The most distinctive residue of this site is a histidine, set in the Cys-Pro-Trp-His-Gly-Trp stretch of a Rieske domain-containing protein from Sphingomonadales. In Rieske domains, a histidine in this motif typically helps hold an iron-sulfur cluster. The binder was a nanobody. Every structure and every outcome below was a model's computed view of the interface, not a laboratory measurement.

Target sequence: MLQSKEKVGTLSQLVENGPLKAKVADTRILVFMADGVPVATQARCPHAQGPLHQGEICGAVLTCPWHGWSFDLVTGECEEDPDLTIERYTVTLDGDDIYVSV

Starting nanobody: QVQLQESGGGLVQAGGSLRLSCAAAGRIDDSWKMGWFRQAPGKEREFVGTMRWSGGTTYYADSVKGRFIISRDNAKNTVYLQMNSLKPEDTAVYYCAARDRRIRTGRAYPYWGQGTQVTVSS

Predicted structure:
């Protein structure tokens, strides 16, 4: 399976105006700064499709605004459901540029 | 380590109200998150609502939003679930749960109470 890879923004943009929103191939993604590390995720909450770009991030934990379900972006774990994970995508840095592979 | 005990369950007519309490024994601080869950006969346990200890921010399942209110009393180390406009569909065993958000365990909530029965008659 071939992975699509695209530049989705810069670290400067992420720090100043994050999260970044992008579409890589047919996949909508977001990039958050999670404890100083850029992490790319699915754009909709895996619980009930809430808009994660409106979510709150604290450290590495992303909270969906609809039902408050929280996801550890380092591990993908959901705080509310051990069987649910948030999808994350490979992030590659080239200088200040951020690339995401889906 | 935290121990949780629910109370306040019982039988109530549709349209009525009940307040559940969840008393915690042990240290709960700003890194903690409290949850309410319920399980009806023959169904899987479902999320009811959650509250961050820091700031008291609350979230609710769609089925209870606007009817249920989570609150706390820090002096008593207790979390409450105020249930208003109760429906027969709210009949379930209600559980209080807690986690320390600093601990990454692969389990959602490691601490649970024993449950309290709520029965809503039509």
């Amino acid at each position: 399976m071939l992975q699509s890879k695209e530049k989705v923004g810069t670290l400067s943009q992420l720090v100043e105006n994050g999260p970044l929103k992008a579409k890589v191939a047919d996949t909508r993604i977001l990039v958050f700064m999670a404890d100083g590390v850029p992490v790319a995720t699915q754009a909709r909450c895996p619980h009930a499709q809430g808009p994660l770009h409106q979510g709150e991030i604290c450290g590495a934990v992303l909270t969906c605004p609809w039902h408050g379900w929280s996801f550890d972006l380092v591990t993908g774990e959901c705080e509310e459901d051990p069987d649910l994970t948030i999808e994350r995508y490979t992030v590659t840095l080239d200088g200040d540029d951020i690339y995401v592979s889906v | 380590q935290v121990q949780l005990q629910e109370s306040g369950g019982g039988l109530v007519q549709a349209g009525g109200s009940l307040r559940l309490s969840c008393a915690a024994a042990g240290r709960i601080d700003d890194s903690w998150k409290m949850g309410w869950f319920r399980q009806a006969p023959g169904k899987e346990r479902e999320f009811v609502g959650t509250m961050r200890w820091s700031g008291g921010t609350t979230y609710y399942a769609d089925s209870v939003k606007g009817r249920f209110i989570i609150s706390r009393d820090n002096a008593k180390n207790t979390v409450y679930l105020q249930m208003n406009s109760l429906k027969p569909e709210d009949t379930a065993v209600y559980y209080c749960a807690a986690r320390d958000r600093r601990i990454r365990t692969g389990r959602a909530y490691p601490y649970w109470g024993q449950g309290t029965q709520v029965t809503v008659s039509s």

Numbering runs sequentially along each chain. The histidine is target His67, flanked by Trp66, Gly68 and Trp69. Around it lies a strongly acidic surface: Glu56, Asp72, Glu77, Glu79, Glu80, Asp81 and Asp83. In the starting model, the binder met the acids largely with basic side chains. Lys33 in CDR1 reached Ser70, Glu79 and Glu80; Arg52 in CDR2 paired with Glu56; and Arg99, Arg101 and Arg104 in CDR3 lay along Glu79 and Asp72. Tyr59 in CDR2 and Asp62 in the framework sat by His67. This design was the first current lead.

## Variant 1: Tyr59Ser

With Tyr59Ser in place, binding to the target was predicted to be far weaker than for the current lead. Tyr59, in CDR2, had lain against target Thr63, Pro65, His67 and Gly68. The model could not place the serine variant with confidence, so its contacts are unknown. A likely reason is that serine is too small to replace the tyrosine's broad aromatic surface. The lead stayed unchanged.

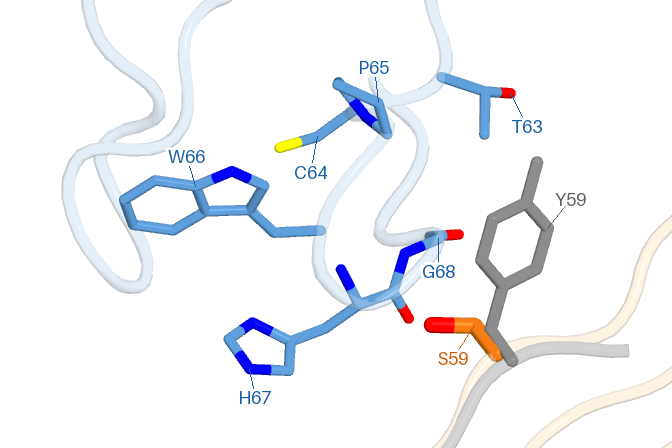
Close-up of Tyr59Ser laid onto the earlier design's pose, with the old side chain in gray, the new one in orange and target residues, including Thr63, Pro65, His67 and Gly68, in blue. In every panel, a dashed line is a polar contact in that particular model; some don't hold up in repeat predictions, and the text doesn't count them.

## Variant 2: Tyr109Phe

Tyr109Phe: a better binder, by prediction. Tyr109, near the end of CDR3, had rested on target Glu80; Phe109 rested on Glu79 instead. Elsewhere, binder Tyr59 gave up its contacts with Thr63 and Pro65 but kept those with His67 and Gly68. The replacement removed only a hydroxyl, and perhaps the ring sat more comfortably without that polar group. The contacts alone do not settle it. This variant became the current lead.

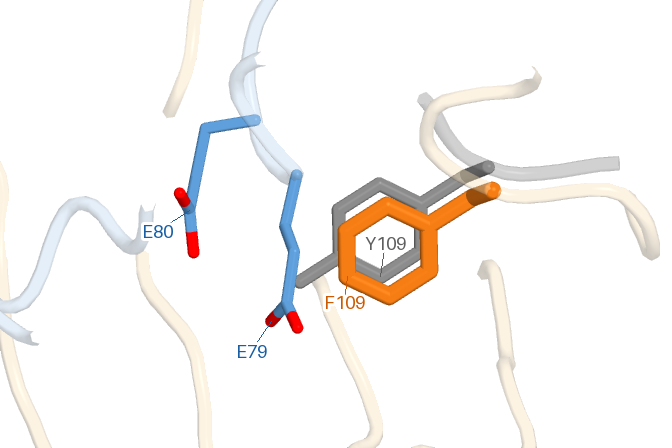
Close-up of Tyr109Phe with target Glu79 and Glu80.

## Variant 3: Arg104Asn

Adding Arg104Asn to the binder was expected to make binding weaker. In the current lead, Arg104 in CDR3 formed salt bridges with target Asp35 and Asp72 and lay against Asp72 and Val74. Asn104 kept only a hydrogen bond to Asp72. The probable cause is the loss of positive charge and length beside two acids. The lead was kept.

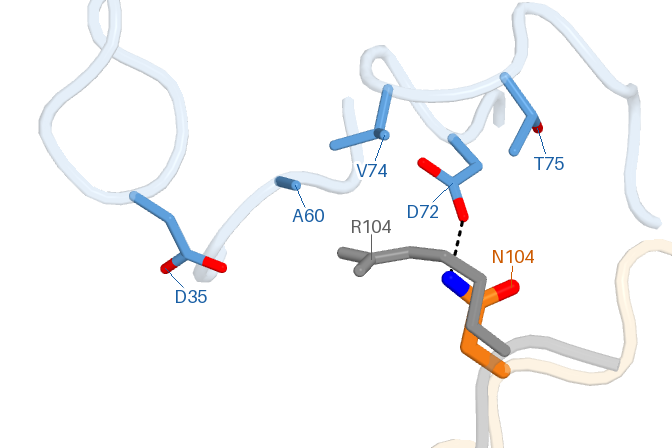
Close-up of Arg104Asn with target Asp35, Ala60, Asp72, Val74 and Thr75.

## Variant 4: Gly55Asp

If Gly55Asp was applied to the binder, predicted binding stayed about flat. Position 55, in CDR2, made no steady contact with the target either before or after the replacement. Tyr59 regained contact with Thr63, without a clear benefit. A side chain that does not reach the target would be expected to matter little. The lead did not change.

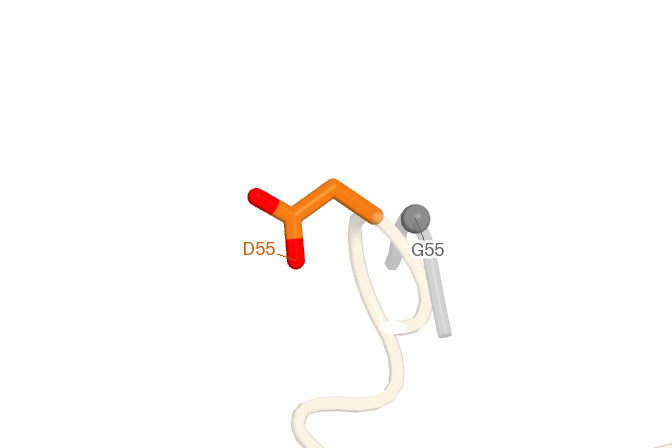
Close-up of Gly55Asp, with no target residue close enough to be drawn.

## Variant 5: Arg99Leu

Incorporating Arg99Leu was predicted to boost affinity. Arg99, at the start of CDR3, had both lain against target Glu79 and formed a salt bridge with it; Leu99 kept the contact but lost the charge pairing. Around it, binder Phe37 met Glu80 and Arg101 bridged to Glu56, while Ala108 left Pro82 and binder Glu44 came uncomfortably close to Asp83, acid near acid. Losing a salt bridge would not by itself suggest a gain, so the rearranged neighbors may have contributed. This variant became the current lead, now carrying Tyr109Phe/Arg99Leu.

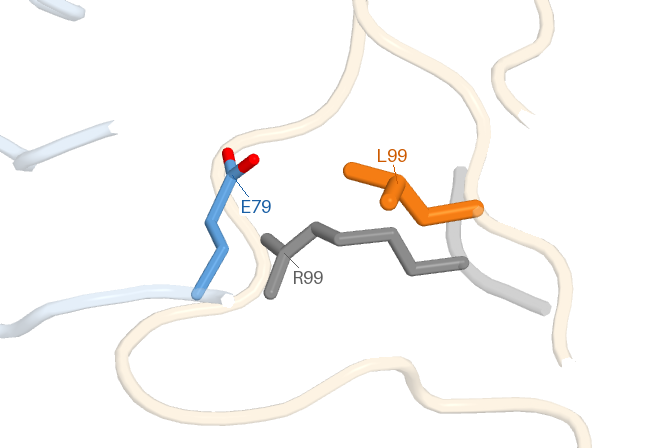
Close-up of Arg99Leu with target Glu79.

## Variant 6: Tyr59Gln

Binding to the target was what was examined for the Tyr59Gln variant, and the result was a large predicted loss relative to the current lead. Tyr59 lay against His67 and Gly68 in this lead. Glutamine is longer than serine and polar, yet again the model gave no trustworthy placement. The shared feature of the two replacements is the missing aromatic ring, which plausibly explains both results. The lead stood.

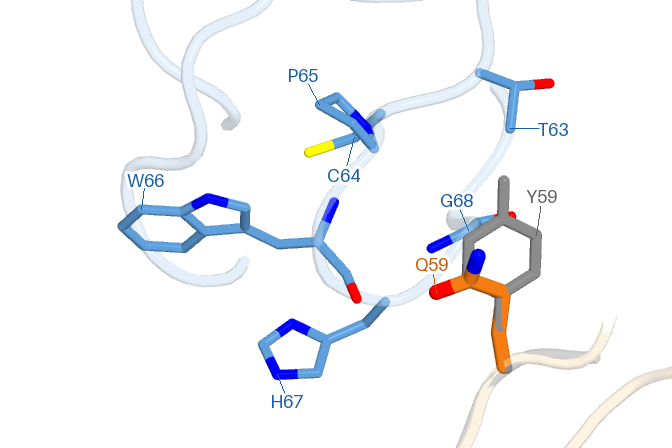
Close-up of Tyr59Gln laid onto the earlier design's pose, with target residues including Thr63, Pro65, His67 and Gly68.

## Variant 7: Phe109Tyr

With Phe109Tyr in place, binding to the target was predicted to be weaker than for the current lead. This restored the original CDR3 residue, now alongside Leu99. Tyr109 still lay against Glu79 and Glu80, as Phe109 had, and even added a hydrogen bond to Glu80; Tyr59 also touched Pro65. The extra contacts do not explain the loss. One possibility is that burying the hydroxyl cost more than its hydrogen bond returned. Phe109 was retained.

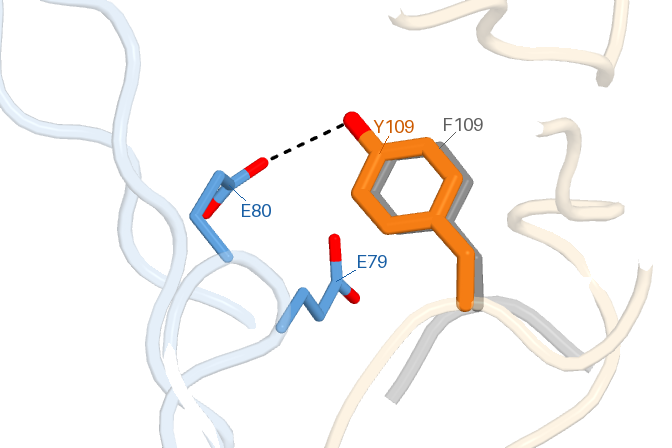
Close-up of Phe109Tyr with target Glu79 and Glu80.

## Variant 8: Arg107Leu

Arg107Leu: a worse binder, by prediction. Arg107, in CDR3, had lain against target Glu77 and Pro82, whereas Leu107 held no steady contact. Arg101 swung its salt bridge from Glu56 to Glu79, and Phe37 lost Glu80. The close approach of Glu44 to Asp83 also disappeared, but that relief was not enough. Leucine is shorter and uncharged, so it was probably less suited to reaching an acidic patch. The lead was unchanged.

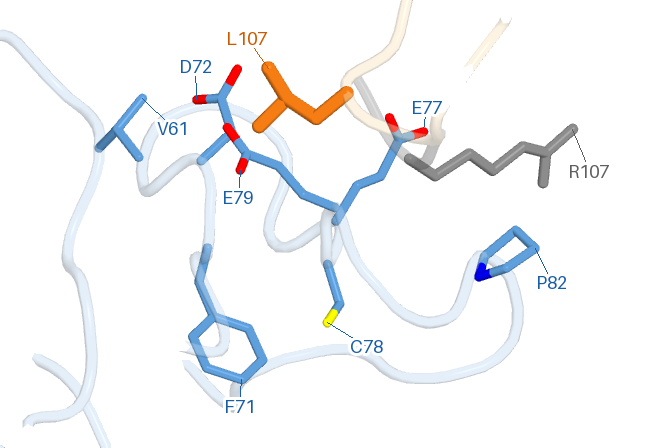
Close-up of Arg107Leu with target residues including Glu77, Glu79 and Pro82.

## Variant 9: Thr57Ile

Adding Thr57Ile to the binder was expected to make binding no different, or nearly so. Residue 57 is in CDR2, close in sequence to Tyr59, but neither threonine nor isoleucine made steady contact with the target. Extra greasy surface there had nothing evident to pair with. The lead was kept.

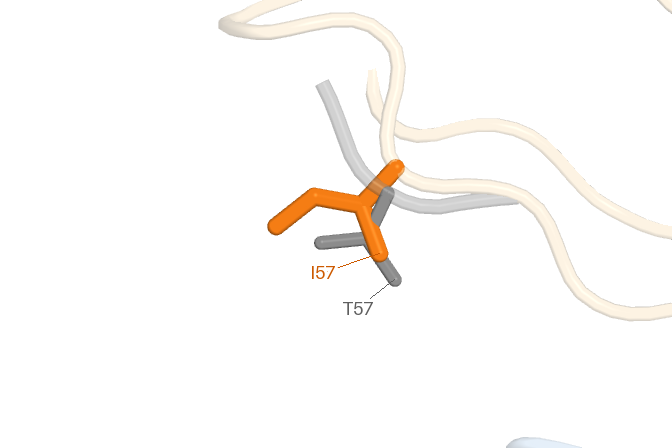
Close-up of Thr57Ile, with no target residue close enough to be drawn.

## Variant 10: Tyr59Arg

If Tyr59Arg was applied to the binder, binding was predicted to go down sharply. The tyrosine's contacts with His67 and Gly68 were replaced by a side chain the model could not place confidently. Arginine is large and positively charged, so size alone apparently did not substitute for tyrosine; the lost aromatic ring remains the simplest inference. The lead stayed as it was.

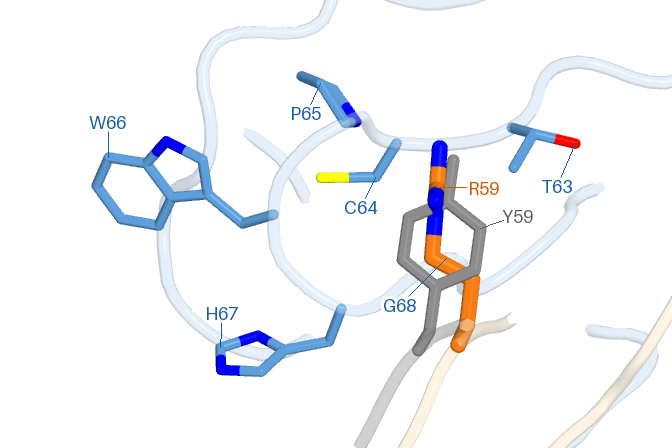
Close-up of Tyr59Arg with target residues including Thr63, Pro65, His67 and Gly68.

## Variant 11: Arg104Glu

Incorporating Arg104Glu was predicted to reduce affinity greatly. Arg104 held a salt bridge with target Asp72 and lay against Val74. Glutamate reversed the charge, and no reliable placement emerged. Repulsion between Glu104 and nearby Asp72 is the likely problem. The lead was retained.

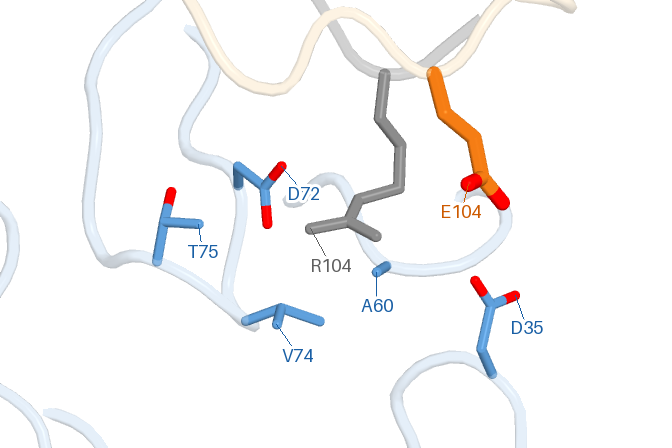
Close-up of Arg104Glu laid onto the earlier design's pose, with target Asp35, Ala60, Asp72, Val74 and Thr75.

## Variant 12: Arg52Ser

Binding to the target was what was examined for the Arg52Ser variant, and the result was a predicted loss relative to the current lead. Arg52, in CDR2, had formed a salt bridge with target Glu56; Ser52 made no steady contact. Arg101 also left Glu56, for Ser70 and Glu79, and Arg107 lost Glu77 and Pro82. Short, neutral serine probably could not answer Glu56's charge. The lead did not change.

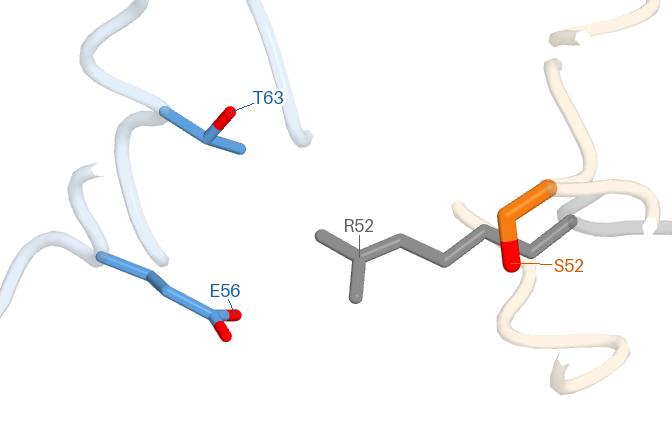
Close-up of Arg52Ser with target Glu56 and Thr63.

## Variant 13: Leu99Pro

With Leu99Pro in place, binding to the target was predicted to be far weaker than for the current lead. Leu99 had rested on Glu79; Pro99 only grazed it. Lys33 gained a hydrogen bond to the backbone of Gly68, but Asp62 no longer lay against His67 and Arg101 lost its bridge to Glu56. Proline's rigidity may have disturbed the CDR3 loop. Leu99 was kept.

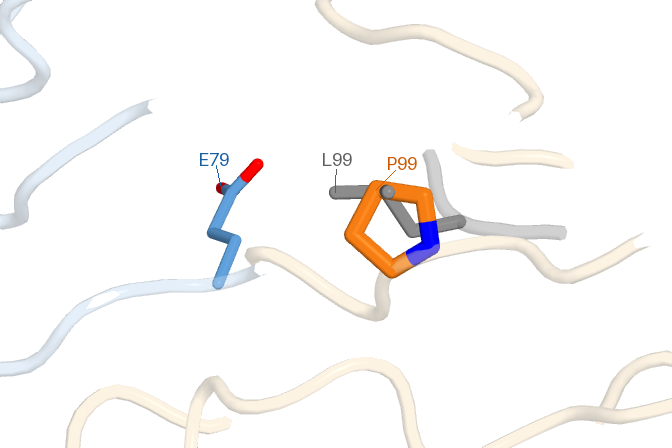
Close-up of Leu99Pro with target Glu79.

## Variant 14: Arg104Val

Arg104Val: a far worse binder, by prediction. The lead's Arg104 paired with Asp72 and touched Val74. Valine might have seemed compatible with Val74, but it carries no charge for Asp72, and the model offered no confident placement. The missing positive charge is the likeliest cause. The lead stood.

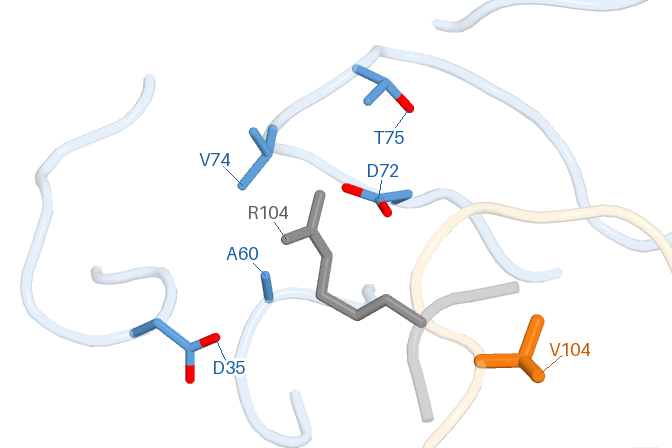
Close-up of Arg104Val laid onto the earlier design's pose, with target Asp35, Ala60, Asp72, Val74 and Thr75.

## Variant 15: Leu99Phe

Adding Leu99Phe to the binder was expected to make binding much weaker. Phe99 still lay against Glu79, just as Leu99 had. The differences were elsewhere: Phe37 lost Glu80 and Arg101 lost Glu56, while Ala108 regained Pro82 and Glu44 moved clear of Asp83. Phenylalanine's greater bulk may have shifted the surroundings. The lead was unchanged.

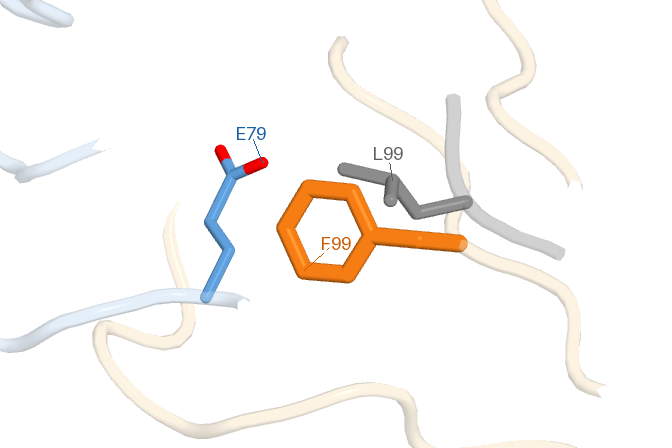
Close-up of Leu99Phe with target Glu79.

## Variant 16: Arg104Tyr

If Arg104Tyr was applied to the binder, binding was predicted to go down by a large margin. Tyr104 gave up both Asp72 and Val74 and made only slight contact with Glu79. Arg101 lost Glu56 and Arg107 lost Glu77, though Tyr59 gained Pro65. An aromatic ring could not supply the positive charge that Asp72 had met. The lead was retained.

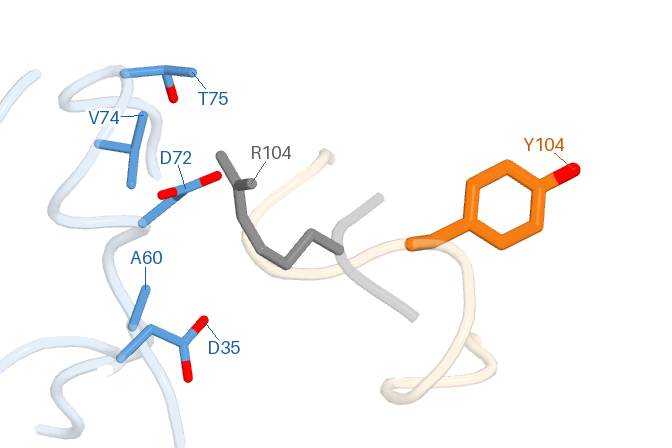
Close-up of Arg104Tyr with target Asp35, Ala60, Asp72, Val74 and Thr75.

## The final design

The overall best was the variant carrying Tyr109Phe/Arg99Leu, predicted to bind far better than the starting nanobody. Its modelled interface earned only moderate confidence.

Final nanobody: QVQLQESGGGLVQAGGSLRLSCAAAGRIDDSWKMGWFRQAPGKEREFVGTMRWSGGTTYYADSVKGRFIISRDNAKNTVYLQMNSLKPEDTAVYYCAALDRRIRTGRAFPYWGQGTQVTVSS

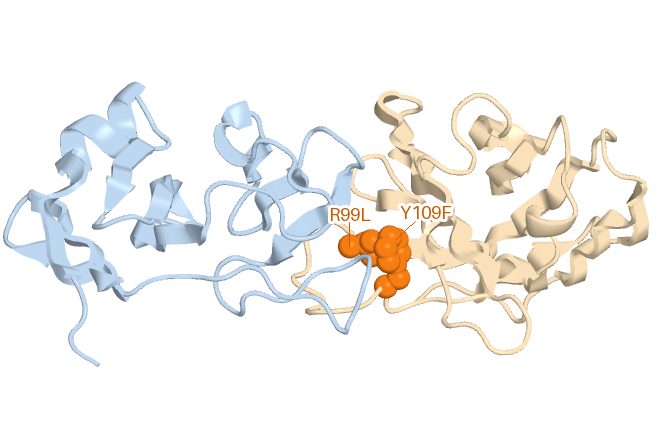
The whole final complex, with the target in pale blue, the binder in pale orange and the side chains that differ from the start as orange spheres.

## What this target wants from a binder

The predictions favor a tyrosine at binder position 59, beside His67 and Gly68: serine, glutamine and arginine all fared far worse, though no other aromatic residue was tried. They also favor arginine at 104, facing Asp72. Asparagine, which kept a hydrogen bond, cost less than glutamate, valine or tyrosine. Arginine at 52, near Glu56, and at 107, near Glu77 and Pro82, was favored too, each on the evidence of one replacement.

Positive charge was not favored everywhere. At 99, against Glu79, leucine was preferred to arginine, proline and phenylalanine, for reasons the contacts only partly show. At 109, by Glu79 and Glu80, phenylalanine was preferred to tyrosine in both comparisons. Positions 55 and 57 offered little leverage in the single replacement tried at each. Lys33, Phe47 and Asp62 appear in the final interface but were never varied, so their importance remains untested.

For this site, then, the predictions favor keeping the aromatic ring by His67 and the arginines facing Glu56, Asp72 and Glu77, and avoiding negative charge near Asp72 and either proline or added bulk at position 99.